Mutations in an antibody Fv modelled against UDP-glucose 6-dehydrogenase

The target was UDP-glucose 6-dehydrogenase from Corynebacterium variabile, possibly a single domain of it. The site considered here comprised loops and adjoining helix and strand segments, with both charged and nonpolar side chains.

Target sequence: MLGHPVTVLGAAFKPGSDDVRDSPALSVAEALRADGARVMVYDPVAVENARRVFPELHYASTLEGALEGAEALVVATDWREFREMDPIASRRRVARPLVFDGRNCLPTDDWAAAGWDVRRIPQRPS

Starting Fv: VH: DVKLVESGGGLVKLGGSLKLSCAASGFTFSSHAMSWVRQTPEKRLELVATIYRSSGLTYHPDTMKGRFTISRDNAKNTLYLQMSSLKSEDTALYYCARGNYSTYSAMDYWGQGTTLTVSS VL: DVVMTQTPLSLPVSLGDPASISCRSSQSLSKSNGINALHWYLQKPGQSPKLLIYKASNRFSGVPDKFSGSGSGTDFTLKISRVEAEDQGVYFCSQSLQEPDTFGGGTKLEIK

This is the structural model for those sequences.
């Protein structure tokens, strides 16, 4: 909890955009930081916009760098890149294979077979 | 050698149904996203559907949604496309294509294609 | 959907001359790390498409070094340093940044 490295995958309001206004992903990232977690954020396109709004969060430039040493992952924007992640390769980079899938976009059985603790977060109505 | 072989194309009436297959060999099929891409008579390329590593994760463009269903059988190394409610604009050459994470989802190998003709 | 626009539609080229093909996208294809999700394919007459260039500038396995790709963001170029008869066909660009993958309309390269 305090000081635990947590990686949030996604910053954009929705996939295909660099818009971060009213982003659920950044709201989650900020709430985790406020609770004392060490939060790393990765998004394929929206990192610079996110940094301007929440400069106190840490931002990774690559997915691989974002995973390094993480004790939990939170999938917060349903990007194609995240659906294509290799759970075996990803497990080798994280410190703990724990993932919260907020967008129901990970193949749960494949991740579980690779040794991940996959937890679902109820999706909000659009 | 990576090999993709489509089959199941043919002549179908408007509103009819048809199921395409793509036999894959020469690679670990279950480790790749797979797509169906069609080439229209005007030679335009259009994505028809994508299925990710898990058979439960699929994408269908809005124009295909509800009519076409992509699926895979990883034990048989086979990709499928179930098509229904066929329209004249579905007449095309249908390709099976392999995605690759290392090329950032470029379609690095394509089959020879199978032709669907939709007639009135 | 990301619209991909290729120019020219037809490209007659003398044997041995260079050729250049342009692809423009309606949205940036750049990732936060500077990688561009833009790819090039060649469909030779009677054949299926084959991957030439991935991520804007990387040659796929077995592709000769006369093919080169460049560009970023929304503007991309494929260059062929010396055109030979075997290079004839239709060249397509595509993007994979967001669903659905979309393709340019094609550029037909012919020896004149």
């Amino acid at each position: 909890m305090l000081g635990h490295p947590v990686t949030v995958l996604g910053a954009a309001f929705k996939p295909g955009s660099d818009d971060v206004r009213d982003s659920p992903a950044l709201s989650v990232a900020e709430a985790l930081r406020a609770d004392g977690a060490r939060v790393m954020v990765y998004d394929p396109v929206a990192v610079e916009n996110a940094r301007r709004v929440f400069p106190e969060l840490h931002y990774a430039s690559t997915l691989e760098g974002a995973l390094e040493g993480a004790e939990a992952l939170v999938v917060a924007t349903d990007w194609r890149e995240f659906r294509e992640m290799d759970p075996i390769a990803s497990r080798r980079r994280v410190a703990r294979p724990l993932v919260f899938d907020g967008r129901n976009c990970l193949p749960t059985d494949d991740w579980a077979a690779a040794g991940w603790d996959v937890r679902r977060i109820p999706q909000r109505p659009s | 050698d990576v090999k993709l072989v489509e089959s199941g194309g043919g002549l179908v009436k408007l509103g009819g149904s048809l199921k395409l297959s793509c036999a894959a060999s020469g690679f670990t099929f279950s480790s790749h996203a797979m797509s169906w891409v069609r080439q229209t008579p005007e030679k335009r390329l259009e994505l028809v559907a994508t299925i990710y590593r898990s058979s439960g994760l699929t994408y269908h463009p809005d124009t295909m949604k509800g009519r076409f269903t992509i699926s895979r059988d990883n034990a048989k190394n086979t990709l499928y496309l179930q098509m229904s409610s066929l329209k004249s604009e579905d007449t095309a050459l249908y390709y099976c294509a392999r995605g690759n994470y290392s090329t950032y989802s470029a379609m690095d190998y394509w089959g020879q294609g199978t032709t669907l003709t939709v007639s009135s | 959907d990301v619209v991909m626009t290729q120019t020219p539609l037809s490209l007659p080229v003398s044997l041995g001359d260079p050729a250049s093909i342009s692809c423009r996208s309606s949205q940036s294809l750049s990732k936060s790390n500077g990688i561009n999700a833009l790819h090039w394919y060649l469909q030779k007459p009677g054949q299926s498409p084959k991957l030439l260039i991935y991520k804007a500038s990387n040659r796929f396995s077995g592709v000769p070094d006369k093919f080169s790709g460049s560009g970023s963001g929304t503007d991309f170029t494929l260059k062929i340093s010396r055109v030979e008869a075997e290079d004839q066909g239709v060249y397509f660009c595509s993007q994979s940044l967001q669903e659905p993958d979309t393709f340019g309309g094609g550029t037909k390269l012919e020896i004149k």

All structures were computed, and every binding outcome was a prediction from a modelled interface, not a measurement. Binder residues are marked VH or VL and numbered sequentially along each chain; unmarked residues belong to the target. Each mutant was compared with the working design, the best so far. Initially this was the starting Fv, which had no reliable pose and thus no assignable contacts.

1. VH Y52L replaced an aromatic residue in CDR-H2 with a smaller aliphatic one. The mutant was predicted to be a poorer binder than the working design. Its placement remained uncertain, leaving the decline unexplained.

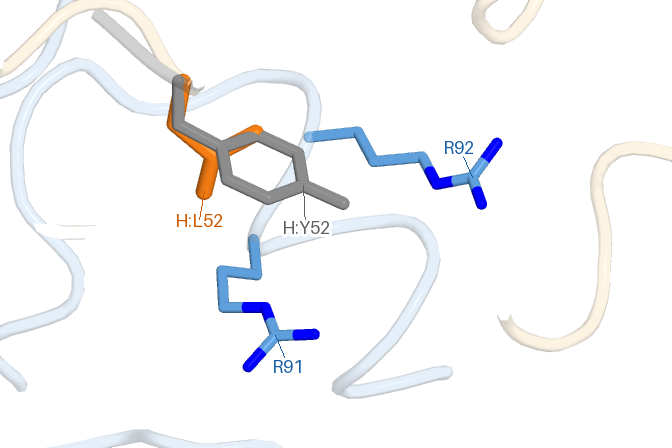
VH Y52L near target Arg91 and Arg92, with the old binder laid onto the new pose (old side chain gray, new orange, target blue). Each close-up shows one of several predicted models, with close polar atoms joined by dashes; the text counts only contacts that most of the models share.

2. VL S30T + E99A added a methyl group in CDR-L1 and removed a negative charge from CDR-L3. The mutant was expected to fall short of the working design. No dependable pose emerged to implicate either mutation.

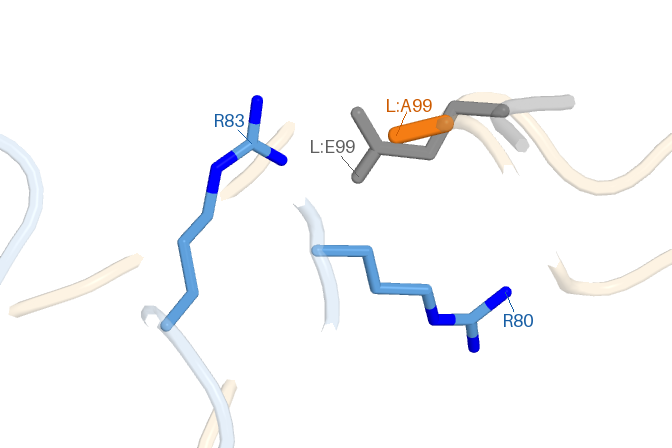
VL E99A with target Arg80 and Arg83.

3. VH Y104F + VL N33Y removed a hydroxyl from CDR-H3 and added a ring to CDR-L1. The prediction was reduced binding, again without interpretable contacts.

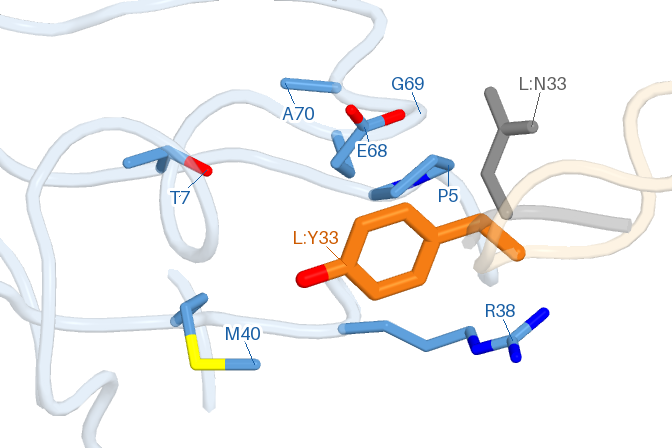
VL N33Y near target Arg38, Met40 and Glu68, with the old binder laid onto the new pose.

4. VH R53M exchanged a positive charge in CDR-H2 for a nonpolar chain. This modelled as a poorer binder, with no settled pose to suggest why.

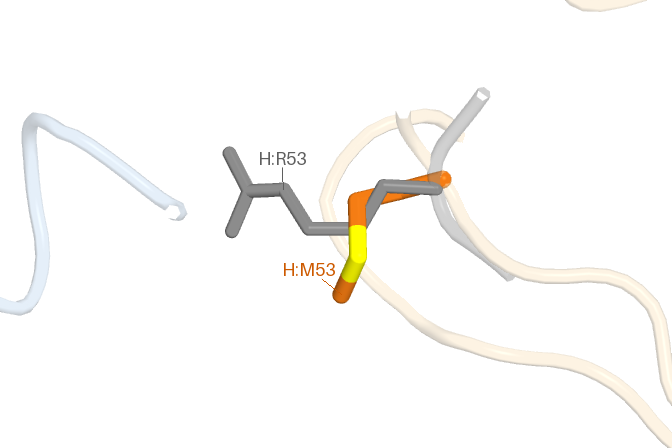
VH R53M, with the old binder laid onto the new pose and no target residue nearby.

5. VH S105F + VL S32M replaced serines in CDR-H3 and CDR-L1 with larger hydrophobic residues. The mutant was expected to surpass the working design, and both mutations were carried forward. A credible pose appeared, with VH Phe105 against Arg80, Glu81 and Glu84. VL Met32 lay against Pro44, Val47 and Ser61 and made a backbone-to-backbone hydrogen bond with Pro44. The added surface plausibly anchored the Fv on two patches, although neither mutation was tested alone.

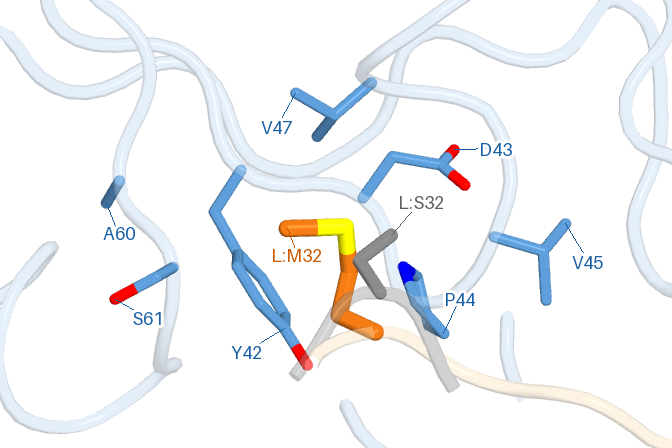
VL S32M with target Pro44, Val47 and Ser61.

6. VL M32G + E99Q removed that methionine side chain and neutralized VL Glu99, which had contacted Arg80 and formed a salt bridge with Arg83. Predicted binding fell sharply, and the pose became unreliable. Lost packing, glycine's flexibility or the missing charge could each have contributed.

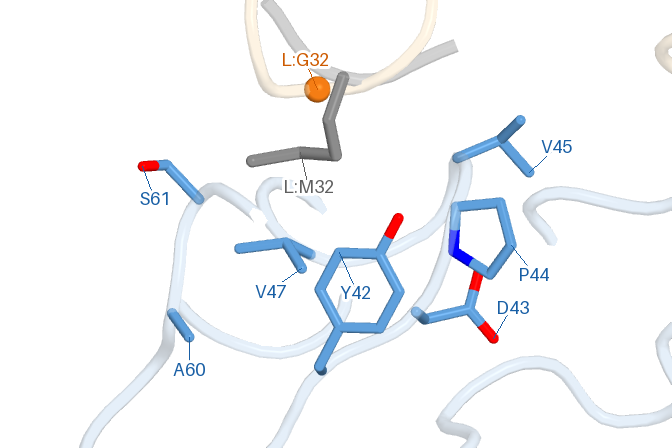
VL M32G with target Pro44, Val47 and Ser61.

7. VL L97N placed an amide in CDR-L3 where leucine had rested on Val45 and Trp79. The mutant was predicted to be a far poorer binder and could not be placed reliably. Since the two residues are similar in size, this patch probably required a nonpolar partner.

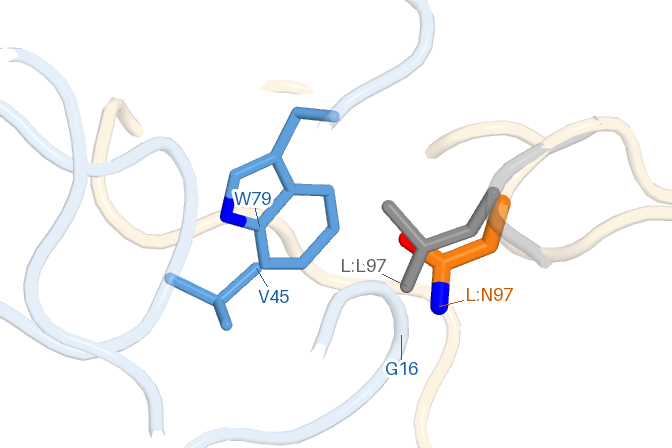
VL L97N, laid onto the earlier pose, with target Gly16, Val45 and Trp79.

8. VL S30Y + E99W put aromatic rings in place of VL Ser30, which had grazed Val45, and VL Glu99, the partner of Arg80 and Arg83. The mutant was expected to fall far short of the working design. No clear pose survived, perhaps because the salt bridge was lost, although bulk at either position could also have interfered.

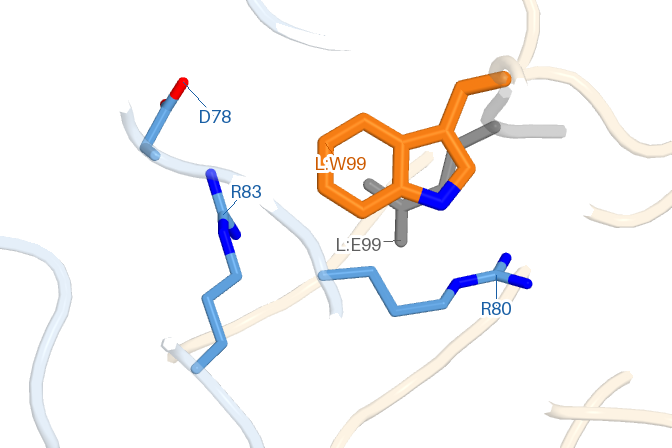
VL E99W with target Asp78, Arg80 and Arg83.

9. VH Y104N + VL N33H changed a tyrosine lying against Glu81 and an asparagine hydrogen-bonded to the Ser61 backbone. The prediction was greatly reduced binding, with uncertain placement. Contacts on both patches may have been disturbed, and their effects could not be separated.

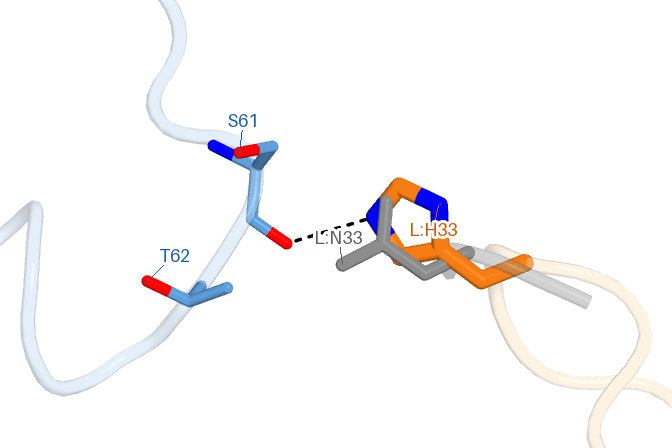
VL N33H with target Ser61 and Thr62.

10. VL K31W replaced a CDR-L1 lysine that had hydrogen-bonded to Tyr42, contacted Pro44 and formed a salt bridge with Glu81. This modelled as a much poorer binder, lacking a trustworthy pose. A bulky, neutral indole presumably could not link the two patches as the flexible, charged lysine had.

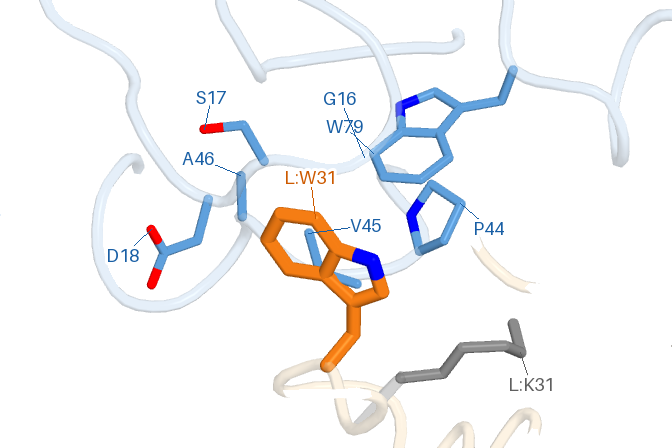
VL K31W, laid onto the earlier pose, with target Pro44, Val45 and Trp79.

11. VL M32T introduced a short, hydroxyl-bearing side chain where methionine had met Pro44, Val47 and Ser61. The mutant was expected to outperform the working design and replaced it. VL Thr32 kept the backbone bond to Pro44 and the packing against Val47 and Ser61, while adding hydrogen bonds to the Asp43 and Pro44 backbone. Its hydroxyl probably suited the exposed main chain of this loop. Elsewhere, VH Tyr52 gained packing against Arg83 and VL Gln98 bonded to the Gly16 backbone, while VL Lys31 lost its packing against Pro44.

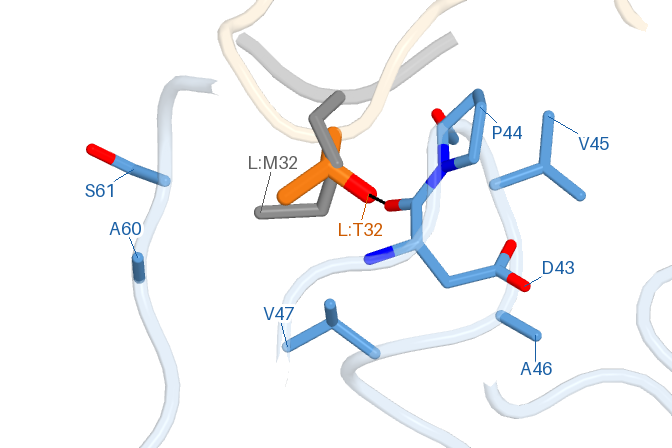
VL M32T with target Asp43, Pro44, Val47 and Ser61.

12. VH R53P replaced an arginine that had contacted Asp86 and hydrogen-bonded through its own backbone to Glu84. Predicted binding dropped steeply. The proline only brushed Glu84 and Asp110, and VH Tyr101 lost its bond to the Glu81 backbone, although VL Gln27 gained one to Gly16. Proline lacks both a backbone NH and a positive charge, which likely made it a poor match for this acidic stretch.

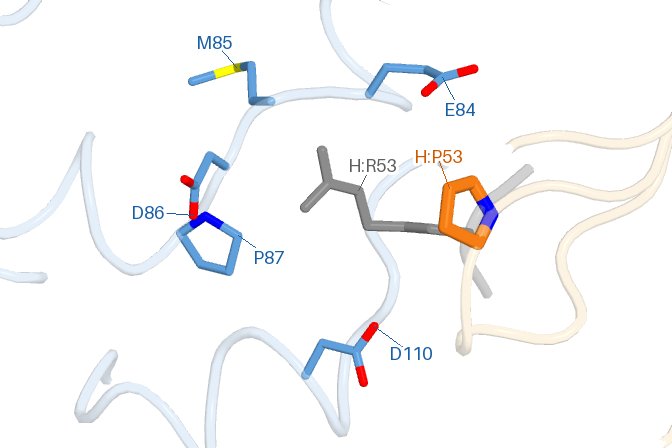
VH R53P with target Glu84, Asp86 and Asp110.

13. VH Y104I replaced the tyrosine that by then both packed against and hydrogen-bonded to Glu81. The mutant was predicted to be a far poorer binder. Isoleucine made no persistent contact, VH Phe105 lost Glu81, and VH Tyr52 shifted from Arg83 to Arg80. The tyrosine's reach apparently served both to engage Glu81 and to support other contacts.

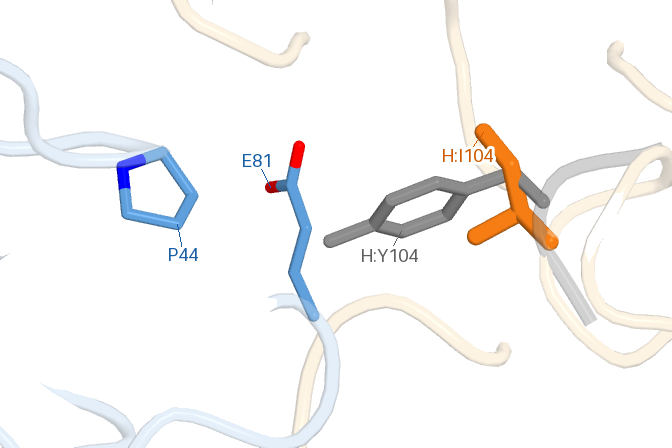
VH Y104I with target Pro44 and Glu81.

14. VH S54F + VL K31A enlarged a CDR-H2 serine that had skimmed Pro107 and Asp110, and truncated the lysine paired with Glu81. The mutant was expected to fall short of the working design. VH Phe54 packed against Asp86, Pro87, Pro107 and Asp110, whereas VL Ala31 scarcely reached Pro44. The salt bridge disappeared, along with contacts from VH Tyr101 and VH Tyr104 to Glu81. These losses may have outweighed the new packing.

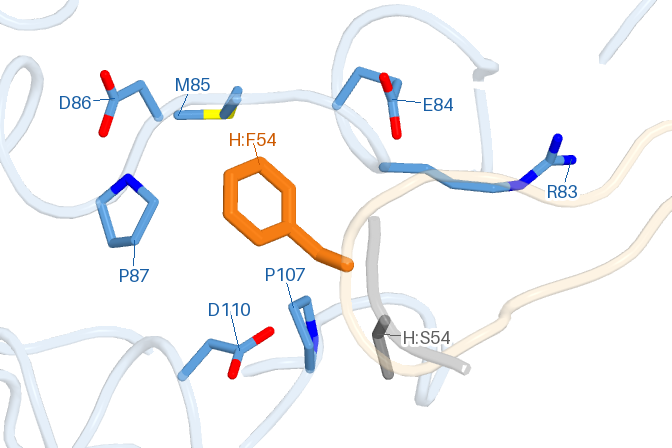
VH S54F with target Asp86, Pro87, Pro107 and Asp110.

15. VH Y101R + VL S96N altered both third CDRs. The tyrosine had lain against Glu81 and Glu84 and bonded to the Glu81 backbone; the serine's backbone had bonded to Arg80. The prediction was much weaker binding, without a secure pose. Nearby acids might have favored arginine, but losing the ring or enlarging the serine may have mattered more.

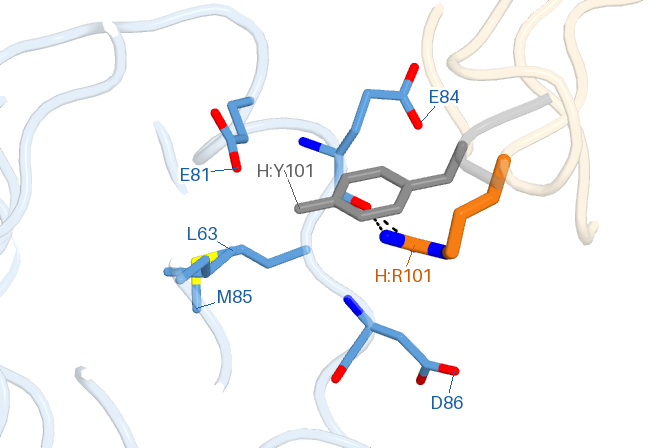
VH Y101R with target Glu81, Glu84 and Asp86.

16. VL S30L placed leucine where serine had made only marginal contact with Val45. This modelled as a better binder and became the working design. The leucine's contact was just as marginal, so the contacts did not explain the gain.

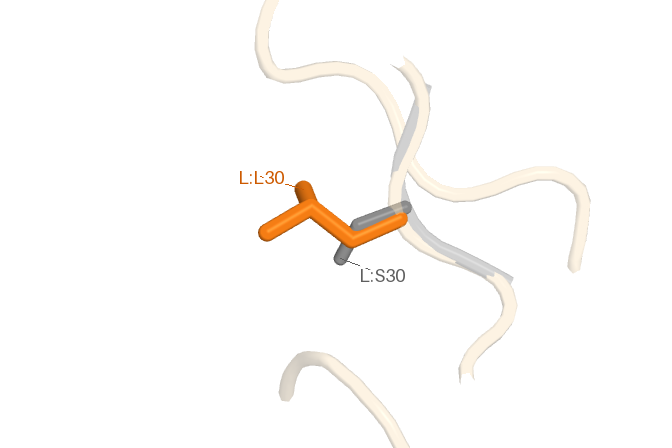
VL S30L, with no target residue close enough to draw.

17. VH T103S + VL I35T trimmed residues in CDR-H3 and CDR-L1, neither in sustained contact with the target. The mutant was expected to surpass the working design and was retained. Neither new residue engaged the target. However, VH Tyr52 gained packing and a hydrogen bond with Arg80, and VH Arg53 bonded to the Glu84 backbone while leaving Asp86. Hydrogen bonds from VH Ser54 to Asp110 and VH Tyr104 to Glu81 were lost. The benefit was probably indirect, perhaps through loop shape, and could not be assigned to either mutation.

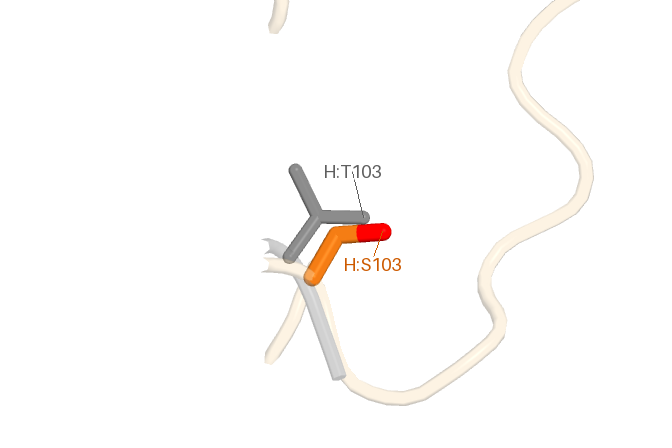
VH T103S, with no target residue close enough to draw.

The best design overall carried VH T103S + S105F and VL S30L + S32T + I35T relative to the start. It had a confidently modelled interface and was predicted to bind far better than the starting Fv.

Final Fv: VH: DVKLVESGGGLVKLGGSLKLSCAASGFTFSSHAMSWVRQTPEKRLELVATIYRSSGLTYHPDTMKGRFTISRDNAKNTLYLQMSSLKSEDTALYYCARGNYSSYFAMDYWGQGTTLTVSS VL: DVVMTQTPLSLPVSLGDPASISCRSSQSLLKTNGTNALHWYLQKPGQSPKLLIYKASNRFSGVPDKFSGSGSGTDFTLKISRVEAEDQGVYFCSQSLQEPDTFGGGTKLEIK

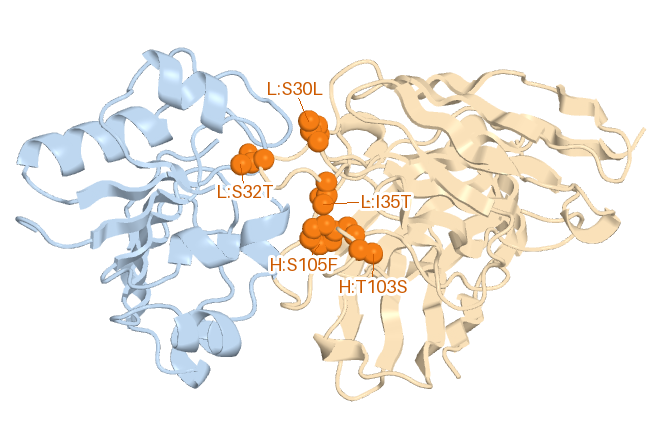
The final complex, with the target pale blue, the binder pale orange and side chains differing from the start as orange spheres.

The predictions favored a binder that met the charged Arg80 to Glu84 segment with aromatic rings and complementary charges. Tyrosines at VH 52, 101 and 104 and phenylalanine at VH 105 supplied the packing. VL Lys31 paired with Glu81, VH Arg53 with Glu84, VL Glu99 with Arg83 and VL Asp101 with Arg80. At the neighboring Asp43 to Val47 segment, single mutations supported a small hydrogen-bonding threonine at VL 32 and a hydrophobic leucine at VL 97. Leucine at VL 30 and, jointly, smaller residues at VH 103 and VL 35 were also favored despite little direct contact.

The predictions disfavored a polar amide at VL 97, tryptophan at VL 31, proline or methionine at VH 53, and aliphatic replacements at VH 52 or 104. Every mutant lacking VL Glu99 also fared worse, although each carried a second mutation.